The target is bovine interleukin-3.

Target sequence: APQAKGLPVVTSRTPYSMLMKEIMDDLKKITPSPEGSLNSDEKNFLTKESLLQANLKVFMTFATDTFGSDSKIMKNLKEFQPVLPTATPTEDPIFIENKNLGDFRMKLEEYLVIIRNYLKSKNIWFS

Starting minibinder sequence: MSESDEERLLRLLYEAIQEARRNKDSSTAQQLAQYLERYYQPVKNGQVSRELIQRLRSMLRRMYRAFKEYESFRRLLAFVERQVQ

Predicted structure:
């Protein structure tokens, strides 16, 4: 149905803070990478708005391959797709080493902080 | 006389791709080869720009954690770093 002037078609029943908490709780079950944290280049790369959607797809592909397409972590990640920018990527998305859960956890934890900040800046983040 | 920087880049890409492909039982090595092959054909065709070199450097830096033990990878990264300096 047509929307009133100026209002997007958005479901507000998705509390992104809850989705993120559930993902973070699932990540805590993974042994942390012994290498610790991302370097500044890796962190800065994740902040690129033009890649937010492409990077999410990389995490979703990893989650599908590792935990299954019906897994809770995959379903929760998918809920962020509609609210991220749809810009055409101009470079390769984030790299995650195949089958390396520690690498996945480390990079996704940082990515989640970045998309929380993005959603706050867009007034989409709700508790 | 030294080979051109573009010819050396092409050789370094080729060597890293071939080394990775020879490691047939490593999904990670095949992953490296797949990413590097995206750059091989443009470089072979002389389509080397500052933007392409910067994208390649960015990708190699993101892959360093996984491939720092591969000598061919380190040689490729070191060369690309010098091109951006």
């Amino acid at each position: 149905a047509p929307q009133a002037k100026g209002l997007p078609v958005v479901t507000s029943r998705t509390p992104y803070s809850m989705l993120m908490k559930e993902i973070m709780d699932d990540l805590k079950k993974i042994t942390p990478s012994p290498e610790g944290s991302l370097n500044s280049d890796e962190k800065n790369f994740l902040t690129k708005e033009s890649l937010l959607q492409a990077n999410l797809k990389v995490f979703m592909t990893f989650a599908t391959d590792t935990f299954g397409s019906d897994s809770k972590i995959m379903k929760n990640l998918k809920e962020f797709q509609p609210v991220l920018p749809t810009a055409t990527p101009t470079e390769d998305p984030i790299f995650i080493e195949n089958k390396n859960l520690g690498d996945f956890r480390m990079k996704l934890e940082e990515y989640l902080v970045i998309i929380r900040n993005y959603l706050k800046s867009k007034n989409i983040w709700f508790s | 006389m030294s080979e051109s920087d573009e010819e050396r880049l092409l050789r370094l890409l080729y060597e890293a791709i071939q080394e990775a492909r020879r490691n047939k039982d490593s999904s990670t090595a095949q992953q490296l080869a797949q990413y590097l092959e995206r750059y091989y054909q443009p470089v072979k065709n002389g389509q080397v720009s500052r933007e392409l070199i910067q994208r390649l450097r960015s990708m190699l830096r993101r892959m360093y954690r996984a491939f720092k033990e591969y000598e061919s990878f380190r040689r490729l990264l070191a060369f690309v770093e010098r091109q951006v300096q």

All structures and binding effects here are computed predictions, not measurements.

## Step 1: p.Ala66Tyr

Binder Ala66, in helix 3, only grazes target Phe95 and Glu97. Is predicted binding up, down or flat with p.Ala66Tyr?

Down, so the starting design remains the incumbent. Tyr66 lies against both residues and hydrogen-bonds to target Asp103 and Lys107, but hydrogen bonds to target Asp92 and Ile96 disappear elsewhere. Accommodating the ring may displace its neighbors.

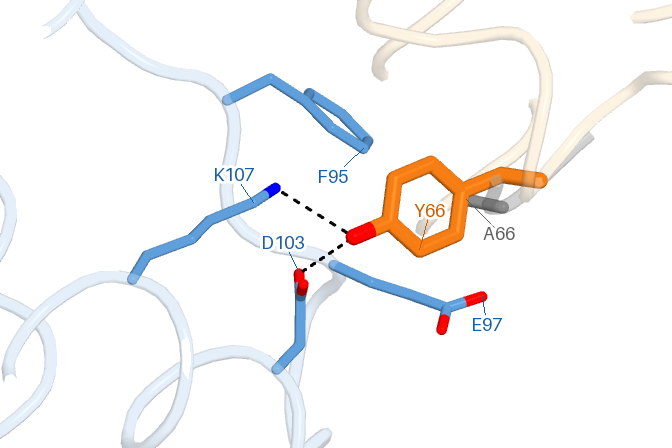
The p.Ala66Tyr site, with the old side chain gray, the new one orange, and target Phe95, Glu97, Asp103 and Lys107 blue. Each close-up shows one of several predicted models, with close polar atoms joined by dashes; the text follows the consensus of the predictions, so the two can differ.

## Step 2: p.Arg61Glu + p.Arg65Lys

In helix 3, binder Arg61 forms a salt bridge with target Asp41, while binder Arg65 pairs with target Glu35 and Glu42 and touches Ser37 and Met106. Is modelled binding tighter, looser or the same with p.Arg61Glu + p.Arg65Lys?

Far looser. The binder can no longer be placed reliably. Glu61 may repel target Asp41, and lysine may not reproduce arginine's hydrogen bonds, but the effects cannot be separated.

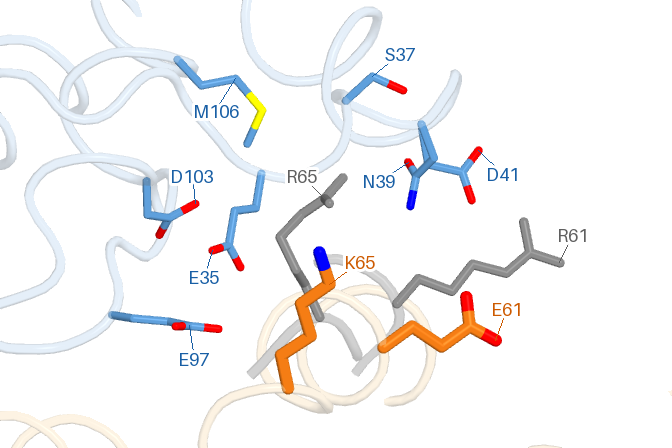
Mutations p.Arg61Glu + p.Arg65Lys, with target residues including Glu35, Ser37 and Asp41.

## Step 3: p.Arg62Gln

Binder Arg62, in helix 3, rests on target Phe45 and hydrogen-bonds to the Asp92 backbone. Should p.Arg62Gln bind worse than the incumbent?

No, it is predicted to bind better and is carried forward. Gln62 nestles against target Phe45, Ile94 and Phe95, bonding to the Pro93 and Phe95 backbone. Its amide, both a hydrogen-bond donor and an acceptor, seems well matched to this loop.

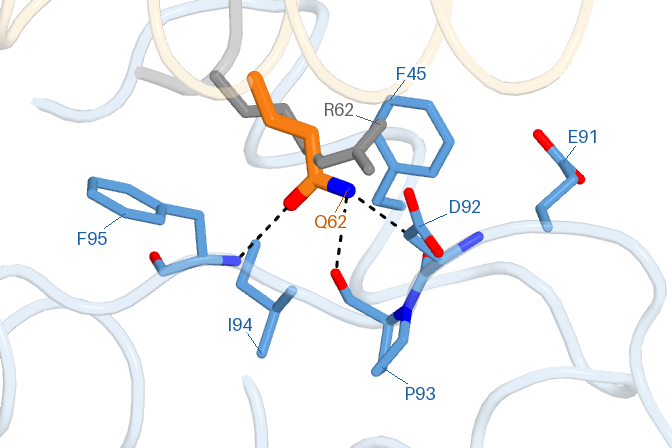
Mutation p.Arg62Gln, with target Phe45 and Glu91 through Phe95.

## Step 4: p.Gln31Asn

Binder Gln31, in helix 2, touches target Phe95 and Glu97 and hydrogen-bonds to Asn98 and the Ile96 backbone. Does p.Gln31Asn leave affinity intact?

No, predicted affinity drops sharply, and no dependable binding arrangement emerges. Asparagine keeps the amide but is a carbon shorter, suggesting that reach matters here.

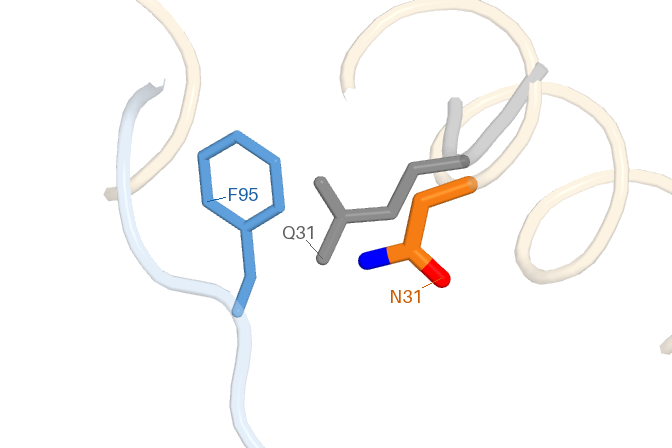
Mutation p.Gln31Asn and target Phe95, with the old binder superimposed on the new pose.

## Step 5: p.Tyr35Leu

Binder Tyr35, in helix 2, leans on target Phe95. How does p.Tyr35Leu bind compared with the incumbent?

More weakly, in the prediction. Leu35 makes no lasting target contact, and binder Gln62 loses its bond to target Pro93. Leucine probably cannot span the gap the ring filled.

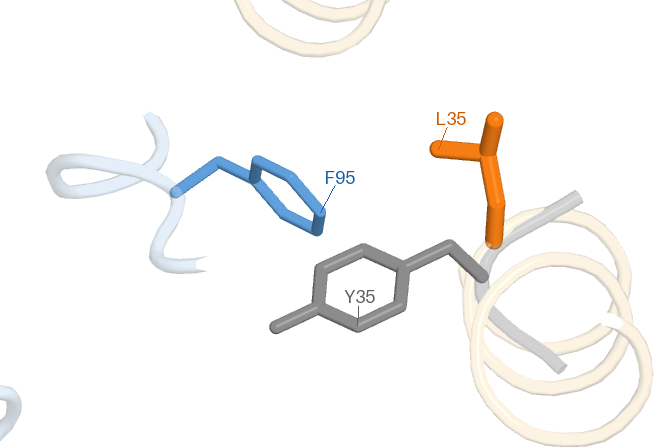
Mutation p.Tyr35Leu, with target Phe95.

## Step 6: p.Arg61Asn

Binder Arg61 pairs with target Asp41. How does binding shift, if at all, with p.Arg61Asn?

Predicted binding hardly shifts, and the incumbent stays. Asn61 only brushes target Asn39 and Asp41, so the salt bridge appears dispensable.

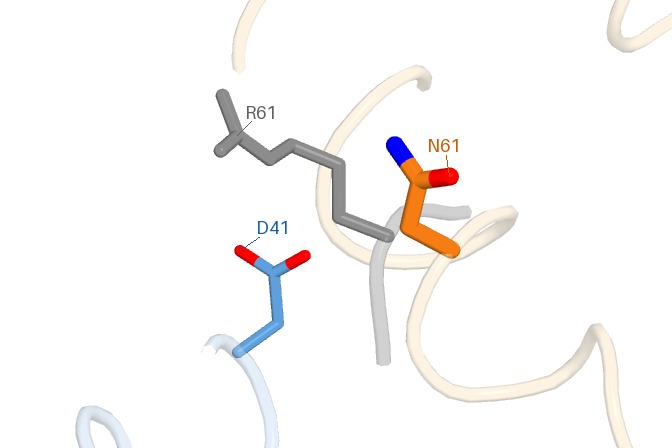
Mutation p.Arg61Asn, with target Asp41.

## Step 7: p.Ser58Leu

Binder Ser58, in helix 3, touches target Phe45 and hydrogen-bonds to Glu91. Does p.Ser58Leu send computed binding up or down, or leave it flat?

Up, and Leu58 joins the incumbent. It gives up the hydrogen bond but stays against target Phe45. A larger nonpolar side chain probably shields that ring from water better.

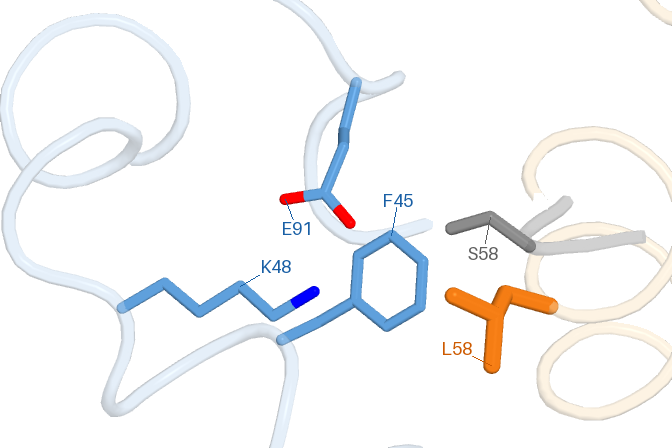
Mutation p.Ser58Leu, with target Phe45, Lys48 and Glu91.

## Step 8: p.Lys24Pro + p.Gln62Glu

Binder Lys24, in a loop, has no regular target partner, while Gln62 bonds to the backbone of target Pro93 and Phe95. What is the verdict on p.Lys24Pro + p.Gln62Glu: tighter, looser or the same?

Far looser, as modelled. Pro24 also lacks a partner, and Glu62 keeps the bond to target Phe95 but loses Pro93. Glutamate lacks the amide's donor, and burying its charge may be costly, though proline could also disturb the binder's loop.

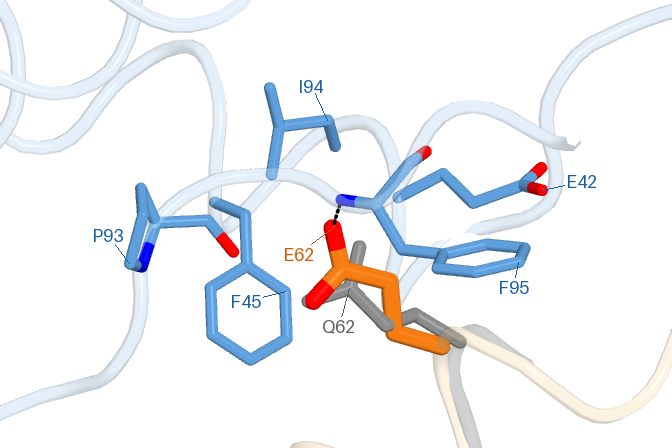
Mutation p.Gln62Glu, with target Glu42, Phe45 and Pro93 through Phe95.

## Step 9: p.Thr28Asp + p.Tyr35Arg

In helix 2, binder Thr28 hydrogen-bonds to target Glu97, and binder Tyr35 meets target Phe95. Should p.Thr28Asp + p.Tyr35Arg bind worse than the incumbent?

No, better binding is expected, and both mutations are kept. Asp28 lies against target Phe95, Glu97 and Asn98, bonding to the Asn98 backbone, while Arg35 bonds to the backbone of target Pro93 and Ile94. These gains may outweigh the backbone bonds that binder Gln31 loses, but neither mutation can be credited alone.

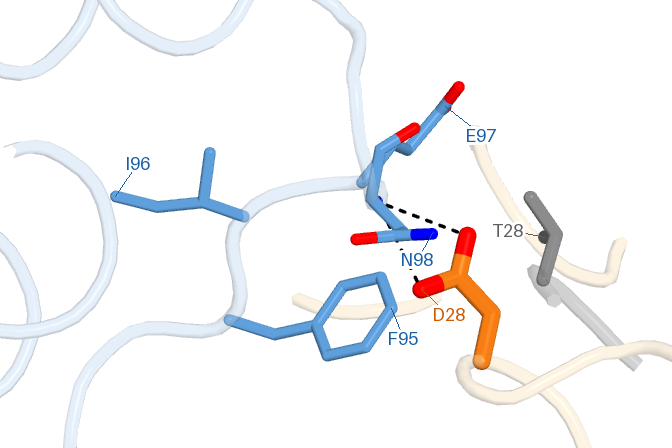
Mutation p.Thr28Asp, with target Phe95 through Asn98.

## Step 10: p.Arg38Glu + p.Gln62Met

Binder Arg38, in helix 2, forms a salt bridge with target Asp92, and binder Gln62 holds the target loop's backbone. Does affinity survive p.Arg38Glu + p.Gln62Met intact?

Predicted affinity probably drops. Glu38 puts a negative charge beside target Asp92, while Met62 touches target Phe45, Ile94 and Phe95 without hydrogen bonds. Either change could hurt.

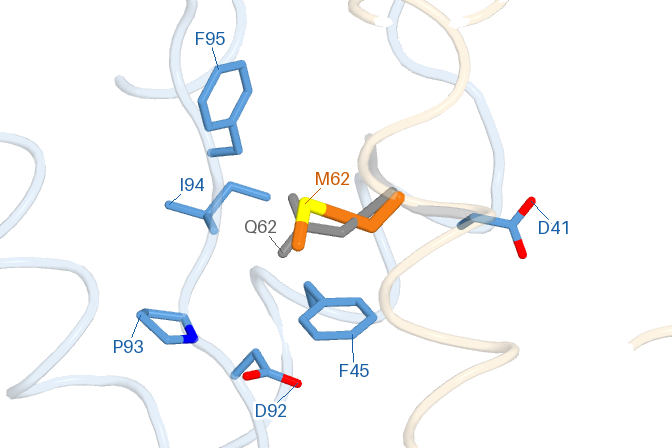
Mutation p.Gln62Met, with target Asp41, Phe45 and Asp92 through Phe95.

## Step 11: p.Asp28Ser + p.Gln62Arg

Binder Asp28 bonds to the target backbone at Asn98, as binder Gln62 does at Pro93 and Phe95. How does p.Asp28Ser + p.Gln62Arg compare with the incumbent?

It is predicted to bind much more weakly. Ser28 keeps its bond but no longer nestles against target Glu97 and Asn98. Arg62 returns to the target's Asp92 backbone. Step 3 suggests that this reversal explains at least part of the loss.

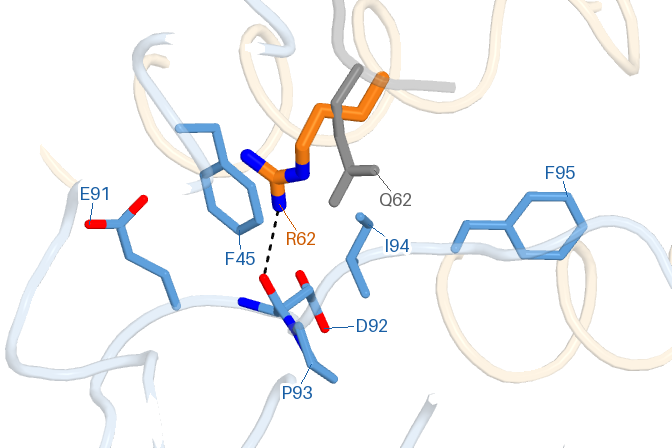
Mutation p.Gln62Arg, with target Phe45 and Glu91 through Phe95.

## Step 12: p.Arg65Tyr

Binder Arg65 now forms salt bridges with target Glu42 and Asp103, near Lys107. Which way, if any, does p.Arg65Tyr shift binding?

Steeply downward, by computation. Tyr65 rests on target Asn39 and the salt bridges vanish. This acidic patch seems to favor a positive charge despite the nearby lysine.

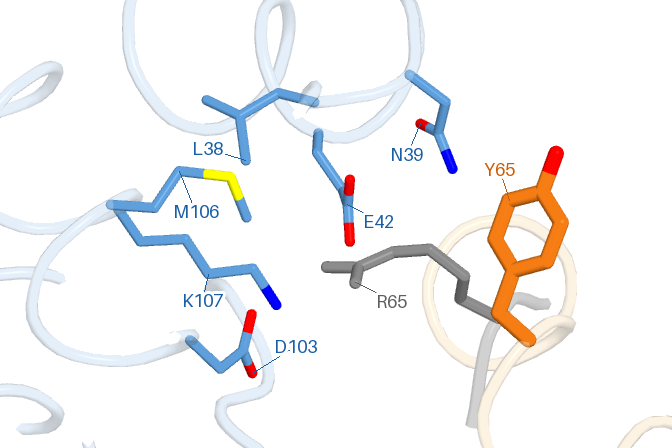
Mutation p.Arg65Tyr, with target residues including Asn39, Glu42 and Asp103.

## Step 13: p.Phe67Met + p.Ser72Ala

Binder Phe67, in helix 3, meets target Phe95, whereas binder Ser72, in helix 4, has no consistent target contact. Is predicted binding up, down or flat with p.Phe67Met + p.Ser72Ala?

Down. Neither new residue holds on to the target, and binder Gln62 loses its bond to target Pro93. Lost aromatic packing is the likelier cause, although Ala72 may contribute.

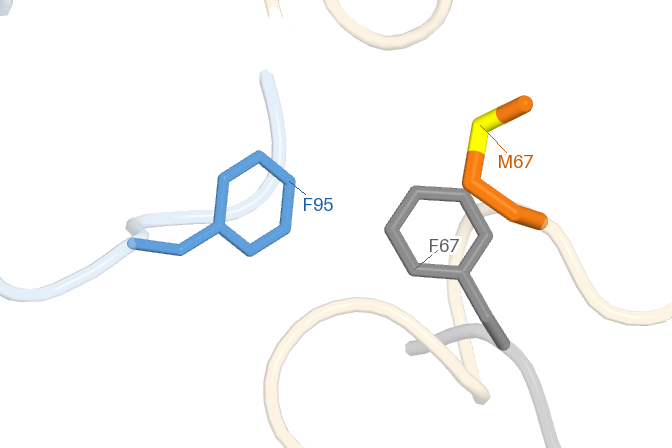
Mutation p.Phe67Met, with target Phe95.

## Step 14: p.Arg61Ser

Binder Arg61 still pairs with target Asp41. Is p.Arg61Ser tighter, looser or the same?

About the same in the prediction, so the incumbent stays. Ser61 hydrogen-bonds to target Asp41, and binder Arg57 takes over the salt bridge, perhaps compensating.

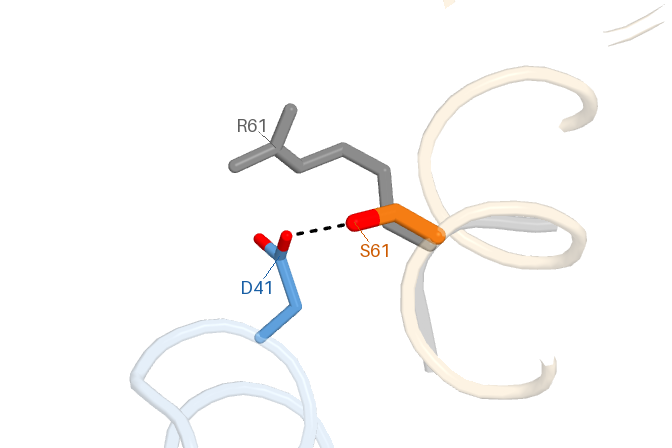
Mutation p.Arg61Ser, with target Asp41.

## Step 15: p.Arg61Gln

Mutation p.Arg61Gln replaces the same binder arginine, opposite target Asp41, with a neutral amide. Should it bind worse than the incumbent?

No, it is predicted to bind better and becomes the incumbent. Gln61 lies against target Asp41 without a salt bridge. The contacts do not explain the gain.

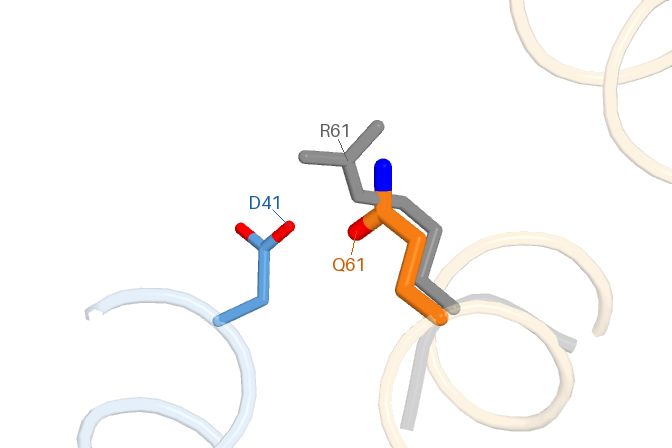
Mutation p.Arg61Gln, with target Asp41.

## Step 16: p.Met63Arg

Binder Met63, in helix 3, sits against target Phe95. Does p.Met63Arg preserve affinity?

No, computed affinity drops. Arg63 still touches target Phe95, but binder Gln31 leaves that ring, and binder Arg35 trades its backbone bonds for a salt bridge with target Asp92. A charge in this nonpolar cluster may unsettle its surroundings.

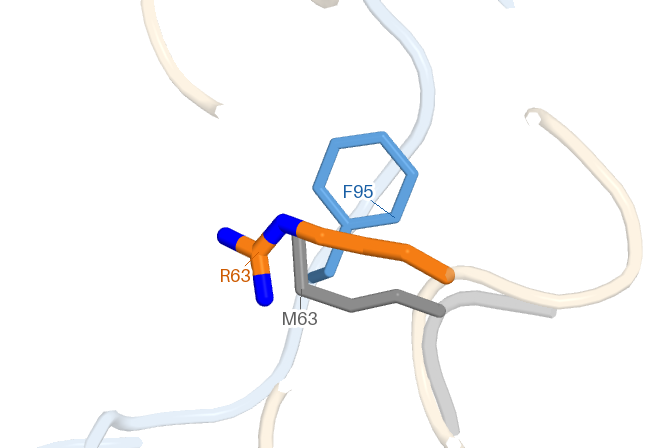
Mutation p.Met63Arg, with target Phe95.

## What the predictions favor

The best design carries p.Thr28Asp + p.Tyr35Arg + p.Ser58Leu + p.Arg61Gln + p.Arg62Gln. It is predicted to bind far better than the start, with a confidently modelled interface.

Final sequence: MSESDEERLLRLLYEAIQEARRNKDSSDAQQLAQRLERYYQPVKNGQVSRELIQRLRLMLQQMYRAFKEYESFRRLLAFVERQVQ

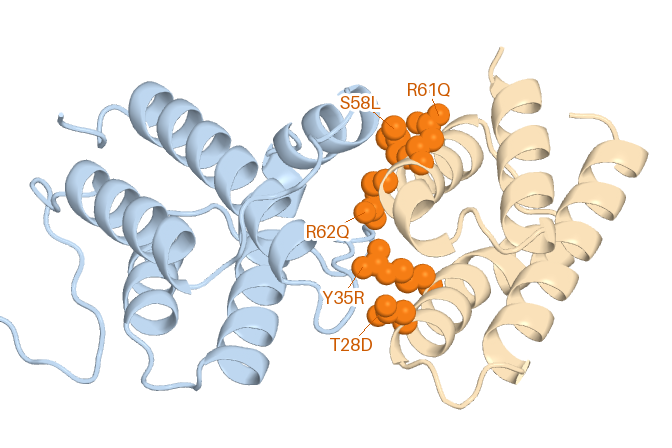
The final complex, with the target pale blue, the binder pale orange and the mutated side chains as orange spheres.

The predictions favor a binder that surrounds target Phe95 and hydrogen-bonds to the backbone of its loop. Binder Gln31, Met63, Phe67 and a small Ala66 meet the ring. Binder Gln62 supplies backbone bonds, as do Asp28 and Arg35, which were favored as a pair.

Around this core, the models prefer nonpolar Leu58 against target Phe45 and positive Arg65 near target Glu42, and they retain Arg38 opposite target Asp92. Binder position 61 tolerates several polar side chains, with glutamine the best tried.

On the binder, the predictions argue against shortening Gln31, leucine at 35, arginine at 62 or 63, and tyrosine at 65 or 66. Less certainly, since these came in paired mutations, they also disfavor glutamate or methionine at 62, losing the ring at 67, and acids facing target Asp41 or Asp92.